Side-chain replacements in a minibinder for a PadR family regulator

The starting design is an 81-residue minibinder that sits against a bacterial PadR family transcriptional regulator, mainly through its first and third helices.

Target: MEPLTRITVPTVDVLNALIAHEGPTWGLAVIRDTGRLPGTVYPLLERLERLGWLVSSWEESPERPGPRRRLYDFTAEGKQASIALIAARAQNGKSSLPLGKPRPTSSRGAVATS

Starting binder: ENYYRPFSKETVELVDEKAKELGKKYNPKTIKEIKEMFRELKEQMEKLIPKNALEILPYGLIDYGYLSEEQAEEFHKEFLQ

In silico complex, binder last:
Amino acid sequence: MEPLTRITVPTVDVLNALIAHEGPTWGLAVIRDTGRLPGTVYPLLERLERLGWLVSSWEESPERPGPRRRLYDFTAEGKQASIALIAARAQNGKSSLPLGKPRPTSSRGAVATS
Amino acid sequence: ENYYRPFSKETVELVDEKAKELGKKYNPKTIKEIKEMFRELKEQMEKLIPKNALEILPYGLIDYGYLSEEQAEEFHKEFLQ
């Protein structure tokens, strides 16, 4: 599993949604749970799979050929890393959930220091 | 402005359910057949979900492997603009 080189708010939102789901889920469900746009969510899911944080599989097709959803779930390493990342952010702030409003000069390029 | 509105749990479930139903009905093998299925999907969902949520429909076909993300963007341009 490869580390994330840049940790953005949308990435954290997707990771939180995946943790909260407690099992395999699909792209539309992540969009629903994060409020992020499909053009943000799908590339993140693909990147996380490529880096070894997630795996994907197709739903079982019990009877005959029919549509199966692509489901994403954490690798063991990806889940451990996601939980640790979220815990570290909670120690530096109030909780794992951000306040509804950013600070006046919130989040510039210096993500780690603010 | 609201951060998370057109993609409610109910909307996602309806889109997913209908996409699965129509995928079974059409069993599409070509992009032309996927477009035919999509036209019916759009026509039915226009009556069931908010208009601003219709933009999600091509992405509902990604999860089923009918479209790549690039193709979903093409469908958005062709059918939803």
């Amino acid at each position: 599993m490869e580390p994330l080189t840049r940790i953005t708010v949308p990435t954290v939102d997707v990771l939180n949604a995946l943790i909260a789901h407690e099992g395999p889920t699909w792209g539309l469900a992540v969009i629903r749970d994060t409020g992020r746009l499909p053009g943000t969510v799908y590339p993140l899911l693909e990147r996380l799979e490529r880096l070894g944080w997630l795996v994907s599989s197709w739903e079982e097709s019990p009877e005959r050929p029919g549509p199966r959803r692509r489901l994403y779930d954490f690798t063991a390493e990806g889940k451990q890393a996601s939980i640790a990342l979220i815990a570290a952010r909670a120690q530096n702030g109030k909780s794992s959930l951000p306040l509804g409003k950013p600070r006046p000069t919130s989040s510039r390029g210096a993500v780690a220091t603010s | 402005e609201n951060y998370y509105r057109p993609f409610s749990k109910e909307t996602v479930e309806l889109v997913d359910e209908k996409a699965k139903e129509l995928g079974k009905k059409y069993n599409p093998k070509t992009i032309k057949e996927i477009k035919e299925m999509f036209r019916e999907l759009k026509e039915q969902m226009e009556k069931l979900i908010p208009k601003n949520a219709l933009e999600i429909l091509p992405y509902g076909l990604i999860d089923y492997g009918y479209l790549s993300e690039e193709q979903a963007e093409e469908f958005h341009k062709e059918f939803l603009q």

From binder helix 3, D63 hydrogen bonds to target Y42 and to the backbone of target G27, L28 and R70. Beside it, binder Y59 and I62 lean on target Y42, and binder Y64 lies along target P67 to R69. Helix 1 covers target L28 and R32, and its D16 forms a salt bridge with target R69. Every structure and binding effect here comes from computer prediction, not measurement.

Each mutant carries replacements in the binder and is compared with the baseline, the best design so far.

The first mutant combines I to L at position 56 with G to E at position 60, and predicted affinity falls sharply. Residue 56 rests on target L28 either way, but where the glycine only grazed L28, the glutamate presses against it. Forcing a charge against a nonpolar side chain is a plausible cost, though the two replacements are not tested separately.

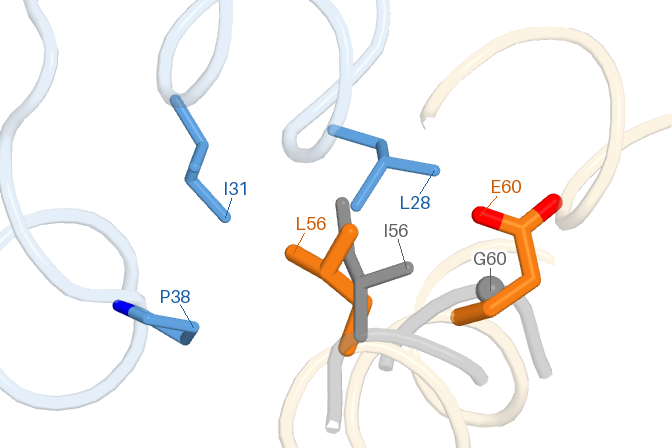
I to L at position 56 and G to E at position 60 near target L28, I31 and P38, with old side chains gray, new ones orange and target residues blue. Dashes in these pictures mark polar contacts in a single prediction; the description keeps to bonds found in a majority of the models.

Y to M at position 59 with Y to L at position 64 is predicted to be very harmful. The tyrosines covered two target patches, P38 and Y42 for the first and P67 to R69 for the second. This mutant cannot be placed reliably on the target, so blaming lost ring contacts is only an inference.

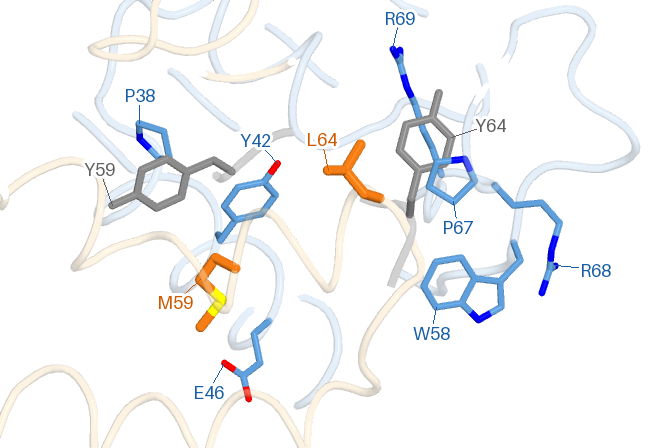
Y to M at position 59 and Y to L at position 64, with target P38, Y42 and P67 to R69.

With D to Q at position 63 and G to L at position 65, predicted affinity drops steeply. Again there is no trustworthy pose. Binder G65 only brushed target W58, whereas D63 held several hydrogen bonds that a longer, neutral glutamine may be unable to reproduce.

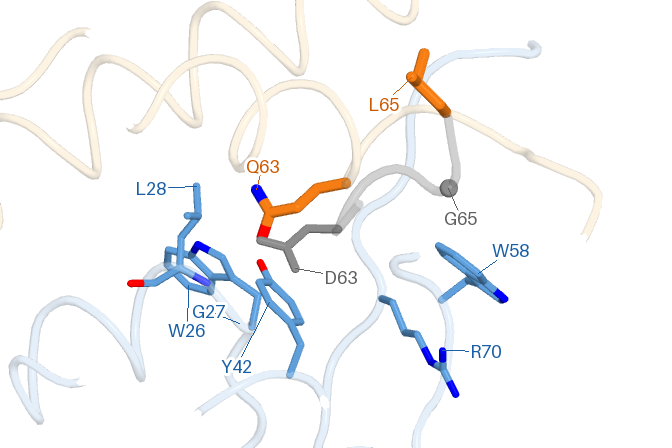
D to Q at position 63 and G to L at position 65, laid onto the earlier pose beside target G27, L28, Y42 and W58.

Next come F to Y at position 7 and E to L at position 69, and predicted affinity rises. The phenylalanine touched only target I31, while the tyrosine also reaches L37 and P38. The glutamate sat on target P43, close to the like charge of E46, and leucine fits against both. Broader packing and relief of repulsion could each contribute. Both replacements enter the baseline.

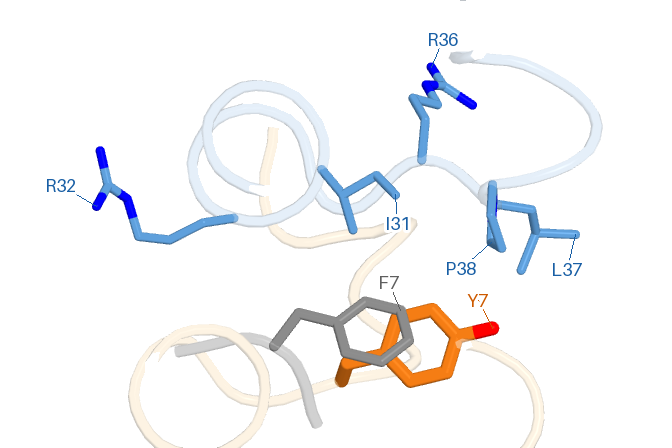
F to Y at position 7, with target I31, L37 and P38.

Pairing V to L at position 12 with D to N at position 63 lowers predicted affinity greatly. Residue 12 trades target L28 for I31 while staying on R32. The asparagine still bonds to target Y42 and R70, but no longer to the backbone of G27 and L28. A carboxylate can accept bonds on both oxygens, which probably suits those backbone NH groups better than an amide.

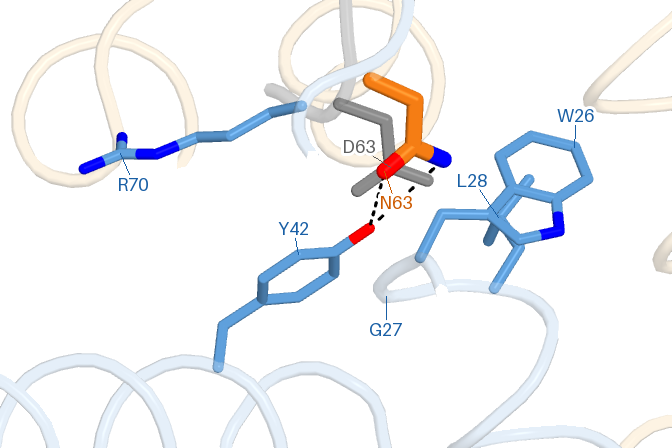
D to N at position 63, with target G27, L28, Y42 and R70.

Y to F at position 59 plus G to T at position 65 is predicted to be strongly harmful. Local contacts do not explain it: residue 59 keeps its hold on target P38 and Y42, and residue 65 still skims target W58. Elsewhere, binder D16 loses its salt bridge to target R69. Perhaps the loop needs a backbone shape that is easy for glycine and awkward for threonine.

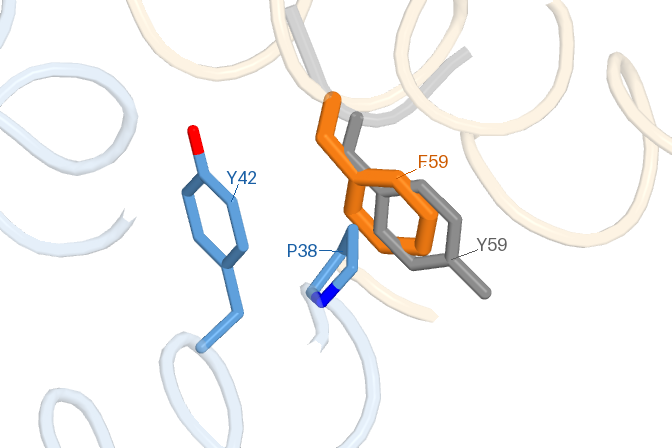
Y to F at position 59, with target P38 and Y42.

After Y to W at position 4 and D to W at position 16, predicted affinity falls. Residue 4 remains at the fringe of the interface. Binder W16 spreads over target W26, L28 and R69 but gives up the salt bridge to R69, suggesting that extra surface does not repay the lost charge pair.

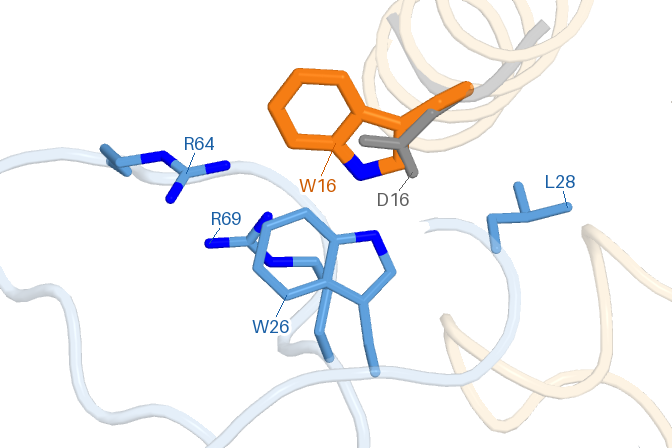
D to W at position 16, with target W26, L28 and R69.

The mutant with Y to R at position 7 and L to A at position 69 shows a large fall in predicted affinity. Arginine makes only glancing contacts where the ring covered target I31, L37 and P38. Alanine meets target Y42 and gains a backbone hydrogen bond with E46, but leaves P43. Both remove nonpolar packing, the likely cost.

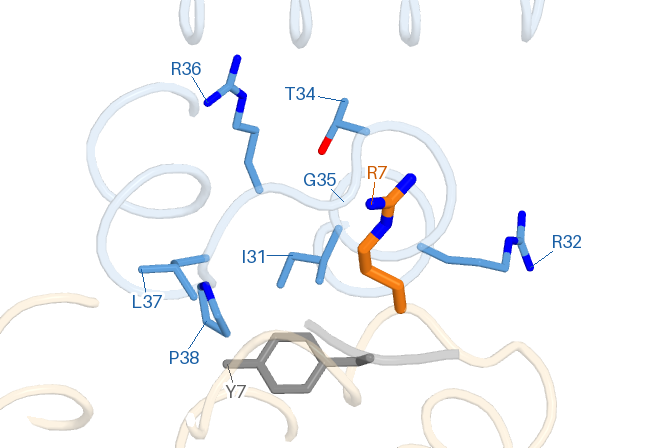
Y to R at position 7, with target I31, R32, L37 and P38.

I to L at position 56, now with E to R at position 73, is predicted to be helpful. In the current baseline the isoleucine just reaches target P38, whereas leucine, branching farther from the backbone, settles onto both I31 and P38. Residue 73 goes from no stable contact to a light touch on target P43. Both are carried forward, and the result casts suspicion on the glutamate at position 60 in the first mutant.

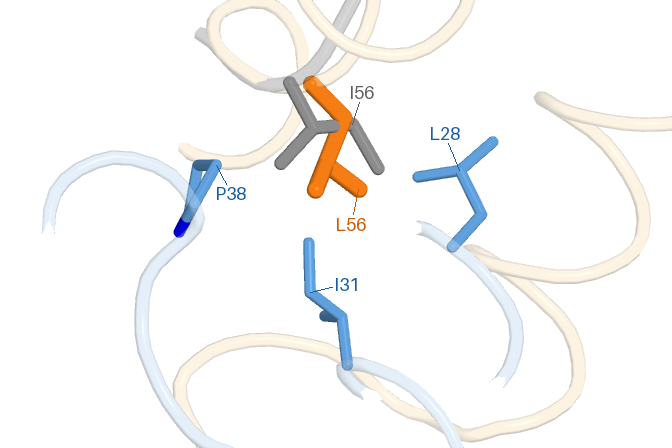
I to L at position 56, with the old binder laid onto the new pose beside target L28, I31 and P38.

E to H at position 1 with Y to T at position 59 leaves predicted affinity about level, so the baseline stands. Residue 1 has no lasting target contact in either form. Threonine preserves the packing on target P38 and Y42 and the backbone hydrogen bond to Y42, so position 59 apparently does not require a ring.

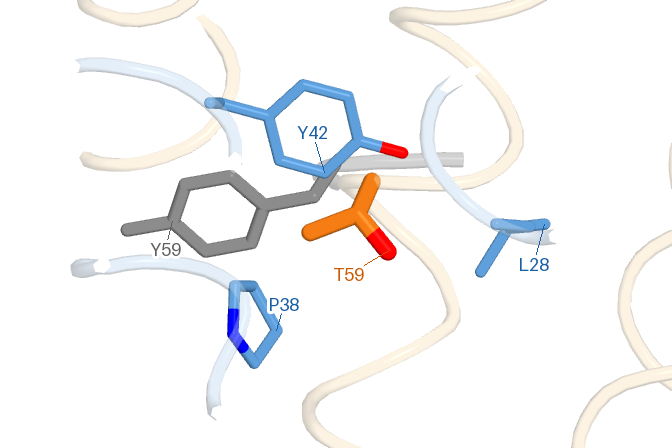
Y to T at position 59, with target L28, P38 and Y42.

For N to E at position 2 and L to P at position 69, predicted affinity falls a long way. Neither residue at position 2 engages the target. Proline retains target Y42 and E46 but loses P43, and binder L56 slips off target I31. With its constrained backbone and missing NH, proline may also distort helix 4.

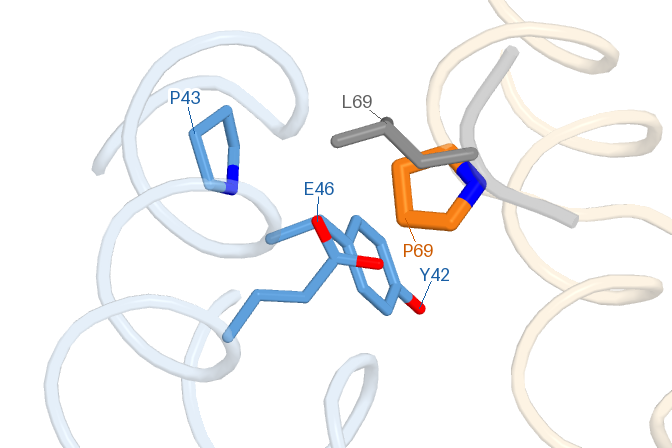
L to P at position 69, with target Y42, P43 and E46.

Y to A at position 3 and D to A at position 63 are together predicted to be very harmful. Position 3 has no steady contact to lose. At 63, only the backbone-to-backbone bond with target R70 survives, and the bonds to G27, L28 and Y42 vanish. That points to the aspartate side chain as an anchor.

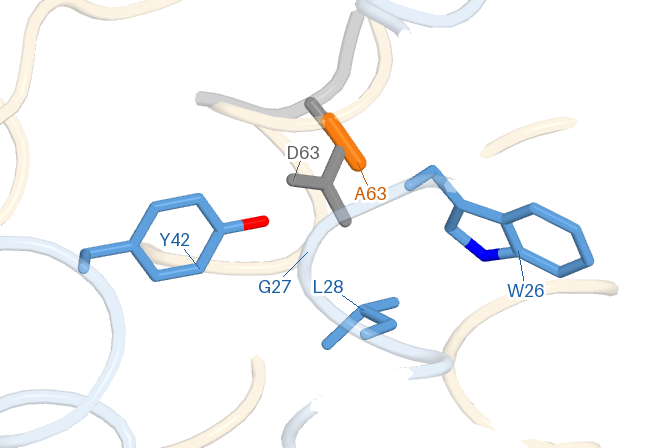
D to A at position 63, with target W26, G27, L28 and Y42.

Combining E to Q at position 55 with Y to E at position 66 sends predicted affinity far down. The contacts offer little explanation, since the glutamine now rests on target P38 and the glutamate sits more firmly on target P67 than the tyrosine did. Binder Y64 does lose a hydrogen bond to target R69, so the damage may be indirect.

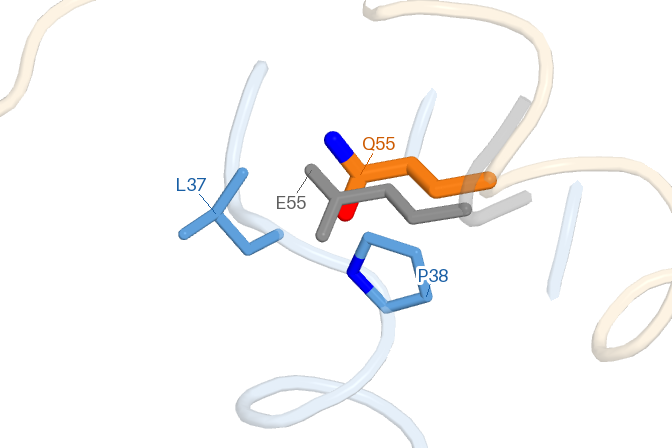
E to Q at position 55, with target L37 and P38.

With E to S at position 1 and G to A at position 60, predicted affinity rises. Residue 1 stays out of the interface, while alanine turns glycine's faint touch on target L28 into proper packing. A methyl group plausibly fills a small nonpolar gap that glutamate suits poorly, and it may steady the helix too. The baseline takes both replacements.

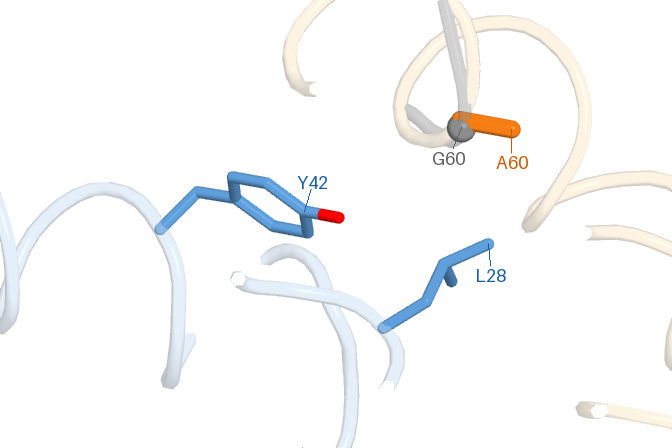
G to A at position 60, with target L28 and Y42.

I to E at position 62 with R to N at position 73 is predicted to be harmless, but brings no gain and is not kept. Like the isoleucine, the glutamate lies on target Y42. It adds a salt bridge to target R70 but also approaches the negative E46, and these effects may cancel. Residue 73 loses its slight contact with target P43.

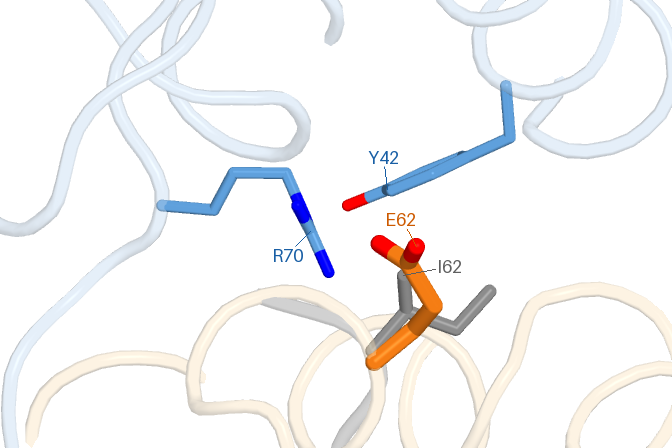
I to E at position 62, with target Y42 and R70.

Following D to S at position 63 and Y to L at position 64, predicted affinity falls heavily. Of the aspartate's contacts, serine keeps only the backbone bond to target R70, so a short hydroxyl side chain seems no substitute. Leucine stays on target P67 but loses the tyrosine's packing and hydrogen bond with R69.

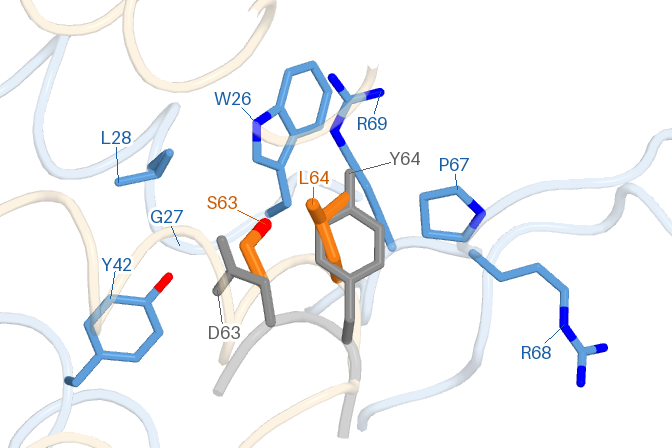
D to S at position 63 and Y to L at position 64, with target G27, L28, Y42, P67 and R69.

R to D at position 5 plus G to Y at position 65 is predicted to be harmful. The arginine bonded to the backbone of target R32 and lay against G35, and the shorter aspartate does neither. The tyrosine, for all its size, only grazes target W58 and P67. Either the lost contacts or the lost glycine could be responsible.

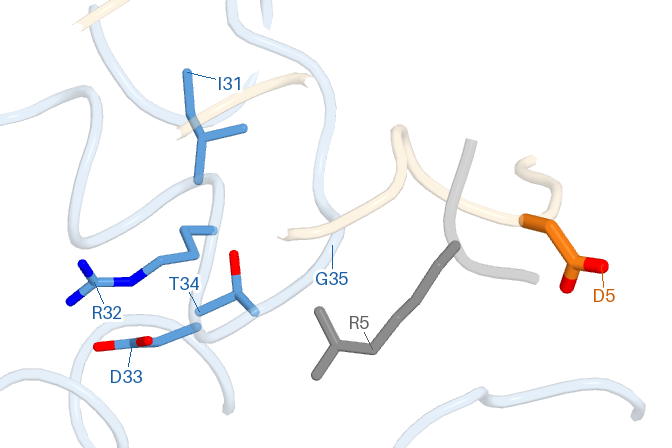
R to D at position 5, with target I31 through G35.

D to E at position 16 with K to Y at position 20 leaves predicted affinity essentially unchanged, and neither is adopted. Glutamate preserves the hydrogen bond to target W26 and the salt bridge to R69. Tyrosine removes a positive charge near target R69, stays on P67 and adds contacts with R64 and G66. Possibly offsetting this, binder E13 loses its salt bridge to target R32, and binder Y64 its hydrogen bond to target R69.

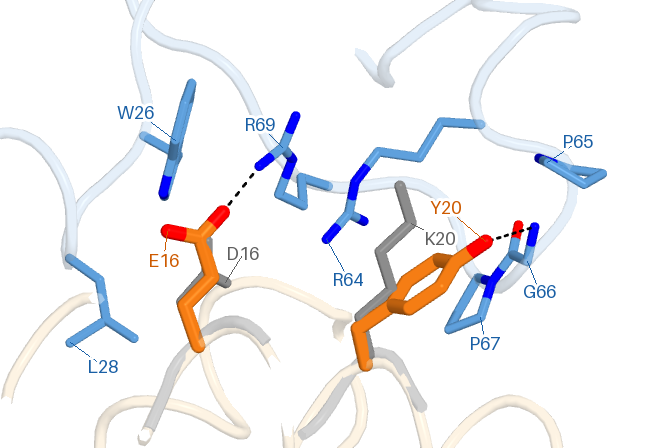
D to E at position 16 and K to Y at position 20, with target W26, R64, G66, P67 and R69.

The best design overall is the baseline carrying S1, Y7, L56, A60, L69 and R73. Its predicted affinity is far above that of the start, and its interface is modelled with confidence.

Final binder: SNYYRPYSKETVELVDEKAKELGKKYNPKTIKEIKEMFRELKEQMEKLIPKNALELLPYALIDYGYLSLEQAREFHKEFLQ

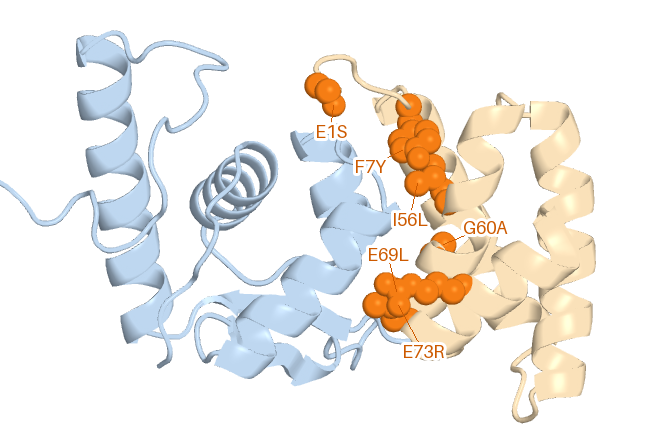
The whole final complex, with the target pale blue, the binder pale orange and side chains that differ from the start as orange spheres.

Against this target, the predictions favor above all an aspartate at binder position 63, bonded to target Y42 and the backbone of G27 and L28. Every mutant with Q, N, A or S there fares far worse, although each also carries a second replacement. Around it they favor fitted nonpolar packing: tyrosine at 7 and leucine at 56 on target I31 and P38, a small alanine at 60 on target L28, and leucine at 69 on target Y42, P43 and E46.

Toward the edges, they favor tyrosine at 64 and an acidic residue at 16 facing target R69, plus arginine at 5 reaching the backbone of target R32. Threonine at 59 and glutamate at 62 appear tolerated, both keeping contact with target Y42. With the same caution about paired replacements, the predictions argue against glutamate at 60 or 66, arginine at 7, tryptophan at 16, alanine or proline at 69, and larger residues in place of the loop glycine at 65.